# Refining a minibinder for a YokU family protein

The target was a YokU family protein from Bacillaceae, possibly just one domain of it. Its binding site spanned several beta strands, the neighboring loops and a stretch of helix, with a mix of aromatic, polar and charged side chains.

Target sequence: MECLWCEEEGAETFLNTVYWELPDGSRSIELKNVPSVKCRACGVDYQEEDIIEKIETQLLLVETKQLPSSVNYEDFIKMPRCLKKNYLK

Starting minibinder, 93 residues: RKRSRPGGGSPIDLPLTTPGARYVAQNPYEDDDGNLVLEAMILYPDRTFDVLALEFESPDRYRVISEPSDRVSEEDVEAIAALYIERARKILQ

Structure prediction before any mutation:
Amino acid sequence: MECLWCEEEGAETFLNTVYWELPDGSRSIELKNVPSVKCRACGVDYQEEDIIEKIETQLLLVETKQLPSSVNYEDFIKMPRCLKKNYLK
Amino acid sequence: RKRSRPGGGSPIDLPLTTPGARYVAQNPYEDDDGNLVLEAMILYPDRTFDVLALEFESPDRYRVISEPSDRVSEEDVEAIAALYIERARKILQ
Repeated sequence: MECLWCEEEGAETFLNTVYWELPDGSRSIELKNVPSVKCRACGVDYQEEDIIEKIETQLLLVETKQLPSSVNYEDFIKMPRCLKKNYLK
Repeated sequence: RKRSRPGGGSPIDLPLTTPGARYVAQNPYEDDDGNLVLEAMILYPDRTFDVLALEFESPDRYRVISEPSDRVSEEDVEAIAALYIERARKILQ
């Protein structure tokens, strides 16, 4: 596939262990087996935008006090979300 | 247009000077001026971190936009910067 950054062909999907900053900036968590892309031409790796959005959305919606320091991506995505505060609006 | 949010990336395979710290290459991104930013997180055992970020206007014109604390040796900063300059050349060629 084409690399998002250098636009050379030869980027490949893989499962990666990544370190993600919490929304408040206080700490990071280790996410294992995250669907990722690596490019051998320029040496970067990254996640496609839909994966980034899933992770960022879940981080905003889970109770971060319940979040372990290391978690598998699929377990993380399935974590229960906090109830919305819509009744407080 | 090649825009990505900063996110998690792979460990940088370099000798670390701070016990227990690890260097993580974050996802590349473009800033508001369209310049490439390459960013490293220096992650400590308590999950706090430092950031080293380089902003590239071109492969030969760049500046440091975030410097880590003095917990990170100058030698390690220089090694990461050299890696990122080489990556920027390949991205911006």

None of these binders was made or assayed, so every structure and outcome here is a computed prediction. Each candidate applied one or two changes to the current lead, initially the starting minibinder, and was compared with it.

## Candidate 1

The change was binder leucine 36 to glutamate. This strand residue had packed against the target's Trp5.

The candidate was far inferior by the score. The binder no longer had a reliably predicted position on the target, so no new contacts could be assigned. A likely cause was the cost of placing a carboxylate, which prefers water, where a hydrocarbon had covered an indole ring.

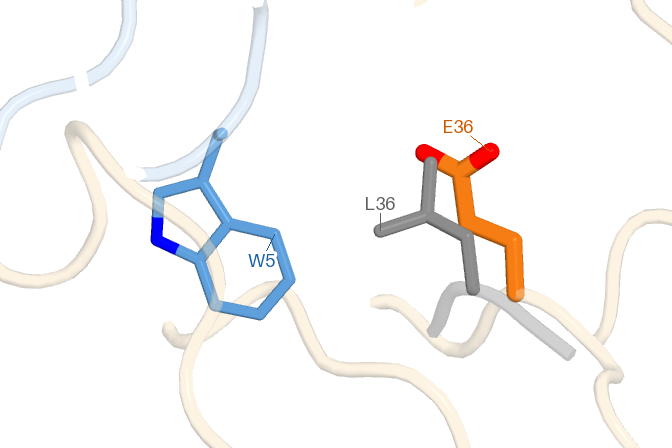
Leucine 36 to glutamate beside target Trp5, with the variant laid onto the earlier pose (old side chain gray, new one orange, target residues blue). Throughout, dashed lines are the polar contacts of just the one model drawn; only those that persist from model to model count as bonds in the text.

## Candidate 2

Binder asparagine 27 went to proline. From its loop, the asparagine had rested on target Tyr46 and hydrogen-bonded to target Gln47.

By the score this candidate was superior, and it became the current lead. Pro27 kept the Tyr46 contact but gave up the hydrogen bond, while binder Arg47 gained packing against target Ser69. Proline restricts the backbone, and next to the binder's existing Pro28 it may have held the loop in a shape that suited the target.

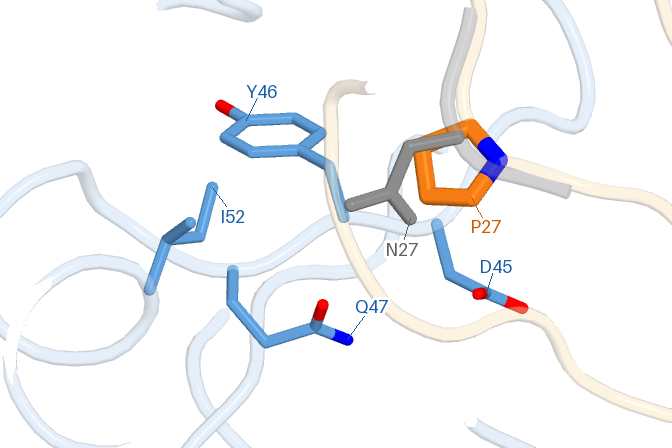
Asparagine 27 to proline, with target Asp45, Tyr46, Gln47 and Ile52.

## Candidate 3

Here binder leucine 83 was changed to alanine, at a helix position with no consistent target contact.

The score was essentially level, so the current lead stayed. Ala83 did not engage the target either. Elsewhere, binder Ser10 lost its hydrogen bond to target Asp45, binder Pro27 and Phe49 added packing, and binder Glu39 approached the similarly charged target Glu21. These shifts apparently balanced out or mattered little.

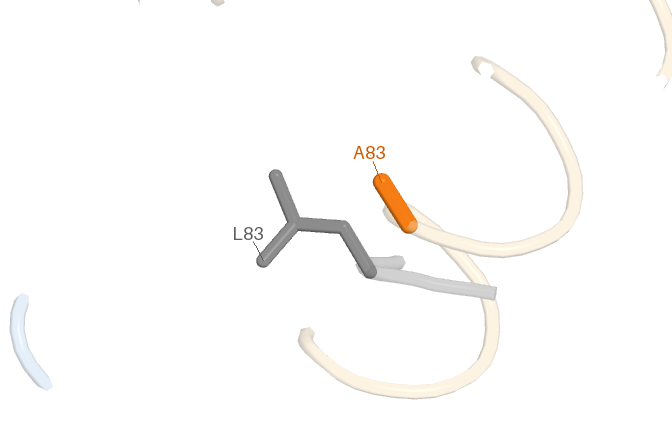
Leucine 83 to alanine, with no target residue near enough to draw.

## Candidate 4

This candidate paired binder proline 27 to asparagine with arginine 47 to glutamine. The proline had lain against target Tyr46. The arginine, on a strand, had a backbone hydrogen bond with target Ser28 and packed on target Ser69.

The pair was inferior by the score. Asn27 recovered its bond to target Gln47, but the binder's new glutamine traded both arginine contacts for packing on target Arg27. Undoing the helpful proline could have explained the decline on its own, so the glutamine's share was uncertain.

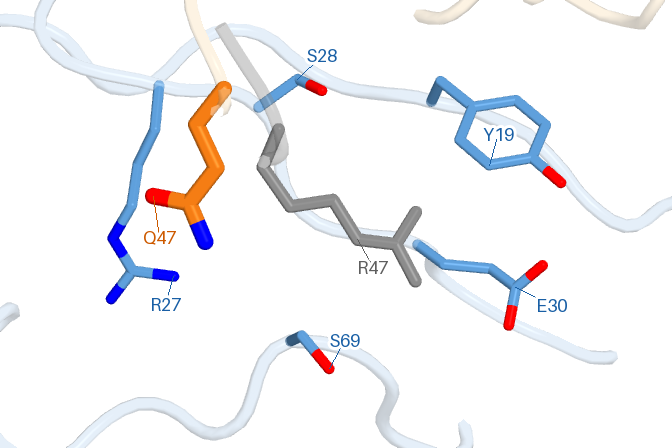
Arginine 47 to glutamine, with target Tyr19, Arg27, Ser28, Glu30 and Ser69.

## Candidate 5

The change was binder threonine 17 to glutamate, in a loop that made no regular contact with the target at this position.

Neither design was superior by the score, and the current lead was kept. Glu17 also stayed off the interface. Binder Arg5 gained a salt bridge to target Glu56 and binder Ser10 a hydrogen bond to target Asn16, while binder Met41 and Arg47 lost contacts. The new charge seemed tolerated but had no evident partner.

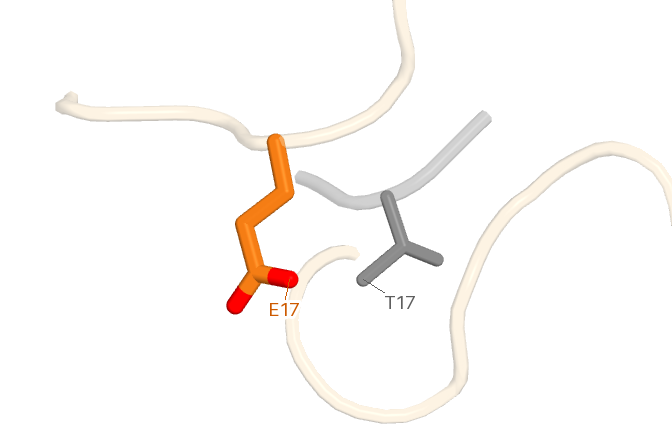
Threonine 17 to glutamate, with no target residue within drawing range.

## Candidate 6

Binder serine 10 went to threonine, and alanine 81 to lysine. The serine, on the first strand, had hydrogen-bonded to target Asp45, whereas the alanine sat in the helix without a steady target contact.

This combination proved superior by the score and took over as the current lead. Thr10 bonded to both Asn16 and Asp45 of the target, and Lys81 stayed clear of the interface. Binder Arg3 gained a salt bridge to target Glu49 and binder Arg47 packed on target Tyr19, although binder Glu39 moved near target Glu21.

Threonine keeps a hydroxyl and favors strands, while lysine could have helped the helix surface. Neither change was tried alone, so the credit could not be divided.

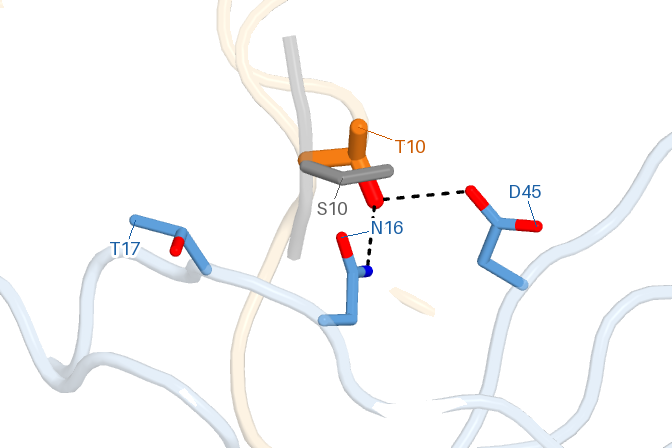
Serine 10 to threonine, with target Asn16, Thr17 and Asp45.

## Candidate 7

The changes were binder valine 64 to isoleucine, in a strand, and tyrosine 84 to glutamine, in the helix. Neither original residue had consistently touched the target.

The candidate was comparable by the score and was not carried forward. Neither replacement engaged the target. Binder Arg3 lost its salt bridge and binder Thr10 both hydrogen bonds, which suggested that these polar contacts were not indispensable.

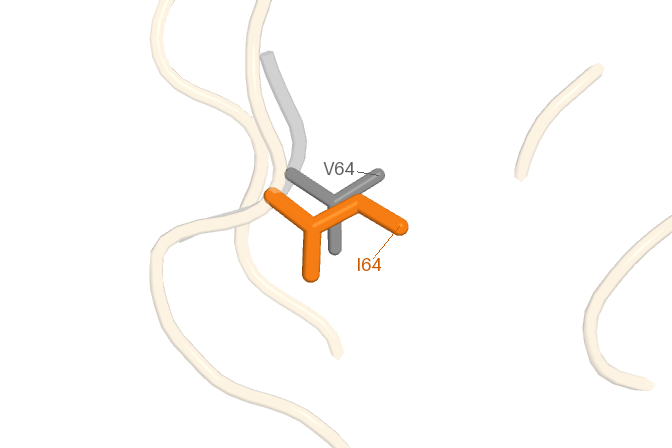
Valine 64 to isoleucine, with no target residue close enough to show.

## Candidate 8

Binder leucine 83 to alanine was tried again, now alongside Thr10 and Lys81. As before, the leucine had no stable target contact.

This time the result was far inferior by the score. Ala83 remained off the interface, but binder Thr10 lost its hydrogen bonds and binder Arg47 left target Tyr19. Those losses did not fully explain the drop. Since the same change had been neutral in candidate 3, its effect apparently depended on the surrounding sequence.

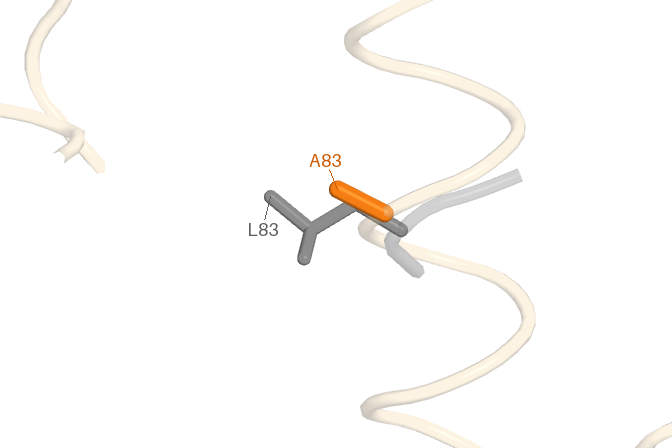
Leucine 83 to alanine, with no target residue near enough to appear.

## Candidate 9

Binder isoleucine 12 went to valine together with arginine 47 to glycine. The isoleucine, in a loop, had no lasting target contact. The arginine had packed on target Tyr19 and Ser69 and hydrogen-bonded to the backbones of target Ser28 and Ser69.

The score marked this candidate as inferior. Val12 made no steady contact, and Gly47 kept only the backbone bond to Ser28. Losing the arginine's long side chain was a plausible cause, though this pair could not establish that.

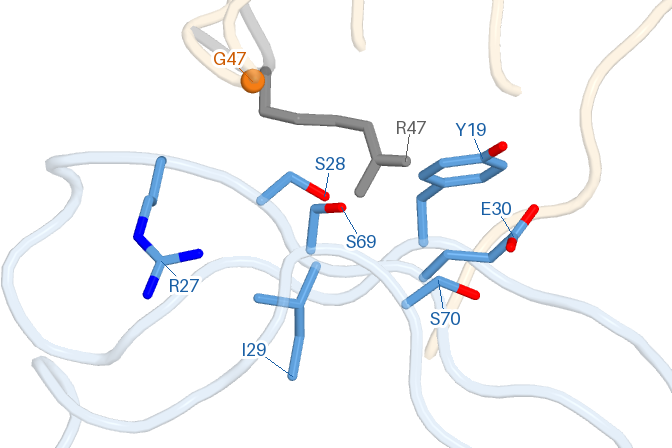
Arginine 47 to glycine, with target Tyr19, Ser28, Ser69 and their neighbors.

## Candidate 10

Binder arginine 47 to glycine was then made alone, at the same position that had linked target Tyr19, Ser28 and Ser69.

It was inferior by the score, and by a wide margin. Gly47 only grazed target Arg27, and a new salt bridge from binder Arg5 to target Glu56 did not compensate. This isolated the arginine's value, probably a mix of side-chain reach and a steadier strand than glycine allows. The contacts gave no clear reason why Val12 had softened the loss in candidate 9.

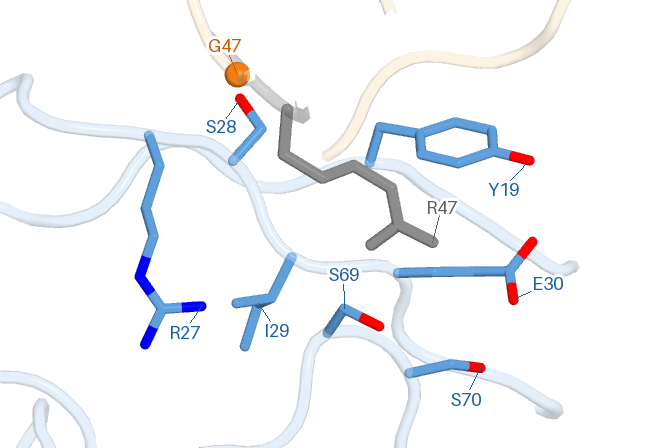
Arginine 47 to glycine alone, with target Tyr19, Arg27, Ser28, Ser69 and nearby residues.

## Candidate 11

The changes were binder methionine 41 to tryptophan and arginine 87 to histidine. The methionine had packed from its strand onto target Ser28, and the helix arginine had brushed target Cys42, Gly43 and Val44.

Against the current lead, the candidate was inferior by the score. Trp41 spread over target Tyr19, Glu21 and Ser28, while His87 bonded to the target's Cys42 backbone and packed on Val44. However, binder Phe49 lost target Arg27, and binder Arg3 lost its salt bridge. The bulky indole may have disturbed its neighbors, but either change could have been responsible.

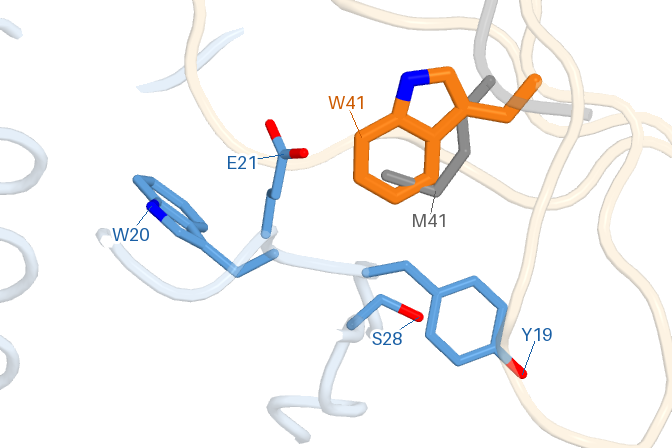
Methionine 41 to tryptophan, with target Tyr19, Trp20, Glu21 and Ser28.

## Candidate 12

Binder glycine 8 went to alanine, and proline 11 to glycine. The loop glycine had made a backbone hydrogen bond to target Gln47, and the proline, on the first strand, had lain against target Tyr19.

Together they were far inferior by the score. Ala8 merely skimmed target Tyr19, Gly11 scarcely reached target Asp45, and binder Thr10 lost its Asp45 bond. The segment may have needed glycine's backbone freedom at one position, proline's rigid ring at the other, or both.

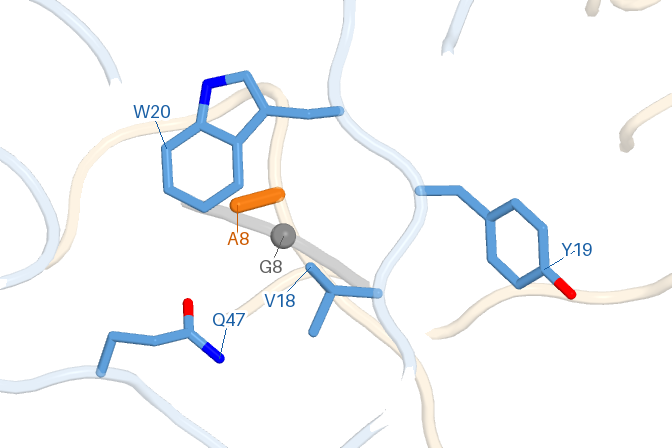
Glycine 8 to alanine, with target Val18, Tyr19, Trp20 and Gln47.

## Candidate 13

This candidate combined binder glycine 8 to threonine with glutamate 30 to leucine. The glycine had bonded to target Gln47, and the glutamate had packed from a strand onto target Trp5.

The score showed it to be markedly inferior. Leu30 still touched Trp5, but Thr8 had no steady contact, and binder Gly9 lost its backbone pairing with target Tyr19. Both replacements of Gly8 had removed the Gln47 bond, hinting that a side chain fitted poorly there, although neither was tried alone.

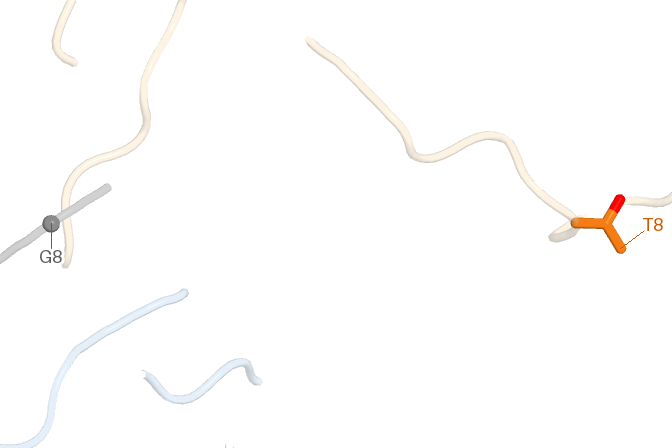
Glycine 8 to threonine, with the old binder laid onto the new pose and no target residue close enough to draw.

## Candidate 14

Binder threonine 10 went to asparagine, and tyrosine 29 to aspartate. The threonine had hydrogen-bonded to target Asn16 and Asp45, while the tyrosine, on a strand, had only lightly touched target Trp5.

The candidate came out far inferior by the score. Asn10 packed on Asn16 without either bond, and Asp29 stayed at the fringe of Trp5. Candidate 7 had lost the same bonds harmlessly, so another cause seemed likely. Asparagine and aspartate both favor strands less than the residues they replaced, and either might have weakened the binder's sheet.

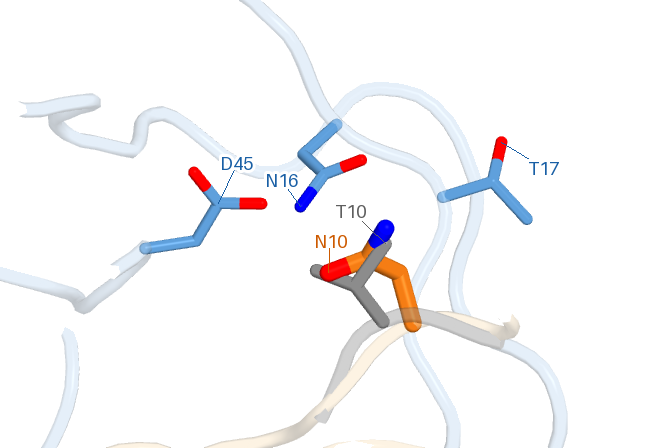
Threonine 10 to asparagine, with target Asn16, Thr17 and Asp45.

## Candidate 15

The change was binder leucine 36 to tryptophan, returning to the strand position that packed on target Trp5.

By the score, tryptophan was greatly inferior. It still met Trp5, but in the binder's helix Ile91 lost that ring and Lys90 lost target Cys42. The larger side chain probably crowded the helix away. Taken with candidate 1, this suggested that the position needed a nonpolar residue of moderate size.

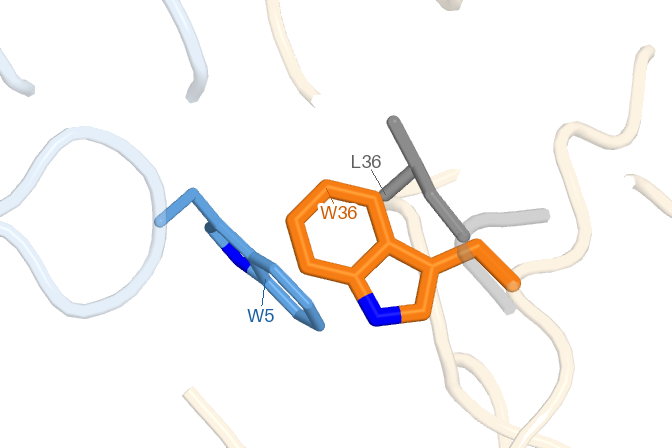
Leucine 36 to tryptophan beside target Trp5.

## Candidate 16

Binder arginine 3 went to alanine. This loop residue had formed a salt bridge with target Glu49, packed on target Glu49 and Ile52, and hydrogen-bonded to the backbone of target Gln47.

The score hardly moved, and the current lead remained. Ala3 made only glancing contacts, while binder Lys2 gained packing on target Leu4. Salt bridges near a flexible chain end compete with water and often contribute little. Losing this one was therefore a poor explanation for other candidates' declines.

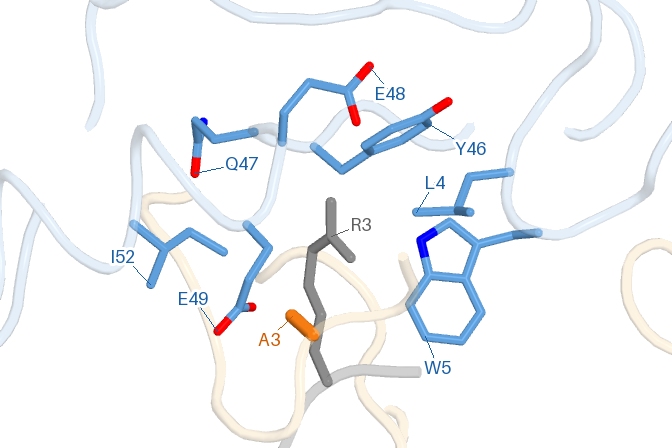
Arginine 3 to alanine, with target Trp5, Gln47, Glu49, Ile52 and their neighbors.

## Candidate 17

Here binder proline 28 was changed to leucine. The proline had nestled from its loop against target Trp5 and Val44.

Leucine was far inferior by the score. It touched the same two residues, yet binder Leu36 lost Trp5 and binder Thr10 lost its bond to target Asp45. Being nonpolar was evidently not enough. Proline's compact ring probably shaped the loop and left room for neighboring side chains to pack.

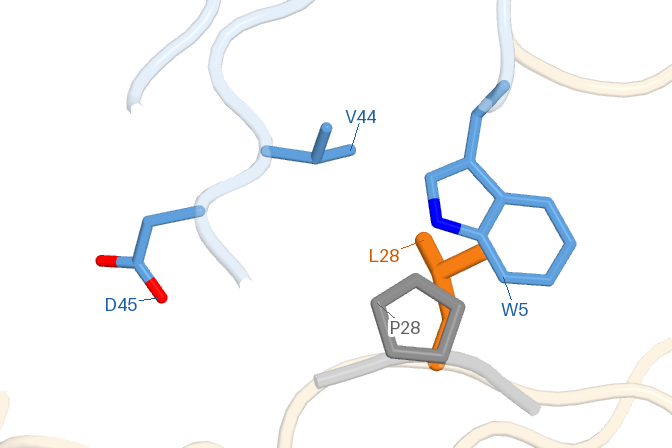
Proline 28 to leucine, with target Trp5, Val44 and Asp45.

## Candidate 18

The changes were binder glycine 7 to phenylalanine and lysine 90 to valine. The loop glycine had lightly contacted target Trp20, Gln47 and Ile52, and the helix lysine had packed on target Cys42.

The pair was substantially inferior by the score. Phe7 packed on target Trp20, Ile52 and Glu56, and Val90 kept Cys42, so the contacts did not explain the result. Replacing glycine might have strained the loop, or beta-branched valine might have unsettled the helix.

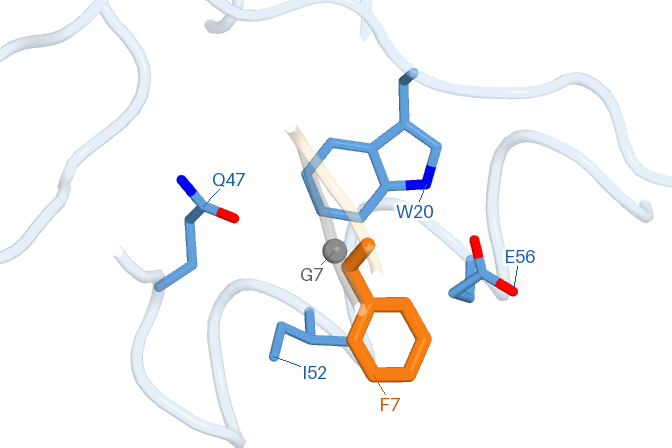
Glycine 7 to phenylalanine, with target Trp20, Gln47, Ile52 and Glu56.

## Candidate 19

Binder arginine 5 went to isoleucine, and tyrosine 29 to asparagine. The loop arginine had lain against target Ile52 and Glu56, while the tyrosine had just reached target Trp5.

This candidate was inferior by the score. Ile5 held no steady contact, and Asn29 remained marginal to Trp5. A long, positive side chain may have better suited the acidic target helix. Alternatively, Tyr29 may have supported the binder's fold, since both candidates that replaced it declined.

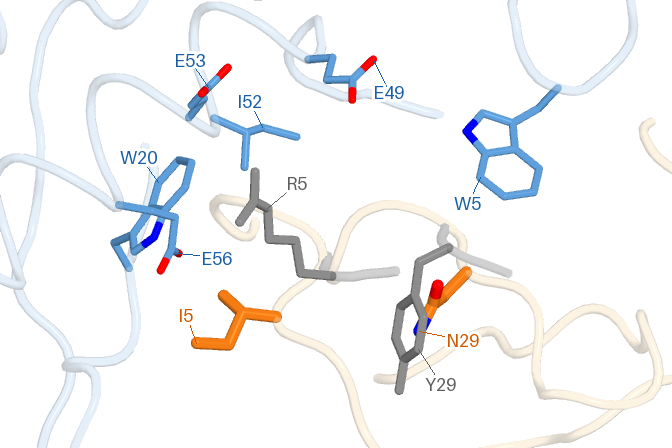
Arginine 5 to isoleucine and tyrosine 29 to asparagine, with target Trp5, Trp20, Glu49, Ile52, Glu53 and Glu56.

## The best design and what the target favored

Candidate 6 was the best overall, carrying asparagine 27 to proline, serine 10 to threonine and alanine 81 to lysine. It was far superior to the starting minibinder by the score, and its interface was predicted with confidence.

Final sequence: RKRSRPGGGTPIDLPLTTPGARYVAQPPYEDDDGNLVLEAMILYPDRTFDVLALEFESPDRYRVISEPSDRVSEEDVEAIKALYIERARKILQ

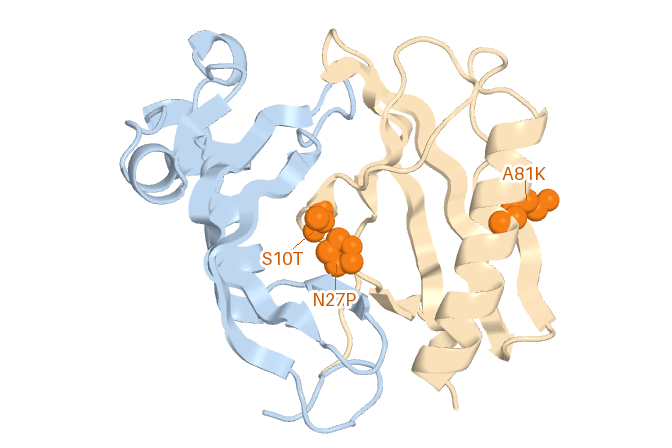
The final complex, with the target pale blue, the binder pale orange and side chains that differ from the start as orange spheres.

The predictions favored compact, nonpolar packing around target Trp5 and Val44. Binder Pro28 and Leu36 had the clearest support, with Ile91 completing that patch and Lys90 lying against target Cys42. Next door, proline was preferred to asparagine at binder position 27, against target Tyr46.

A second patch centered on target Tyr19 and Ser28. Binder Arg47 was favored there, probably for its long side chain and backbone pairing. Binder Pro11, Val24 and Leu43 packed on Tyr19, Arg22 hydrogen-bonded to it, and Met41 and Phe49 covered Ser28. Paired changes gave weaker support for keeping glycine at binder positions 7 and 8, a small hydroxyl side chain at 10 facing target Asn16 and Asp45, and Arg5 beside the acidic helix. The binder's Arg3 salt bridge appeared dispensable.

The predictions argued against glutamate or a bulky ring at binder position 36, leucine at 28, glycine at 47 and, in the final sequence, trimming Leu83. Extra contacts from large aromatics brought no gain in any candidate that introduced them, so side chains that fitted the existing surface and preserved the binder's shape were the favored choice.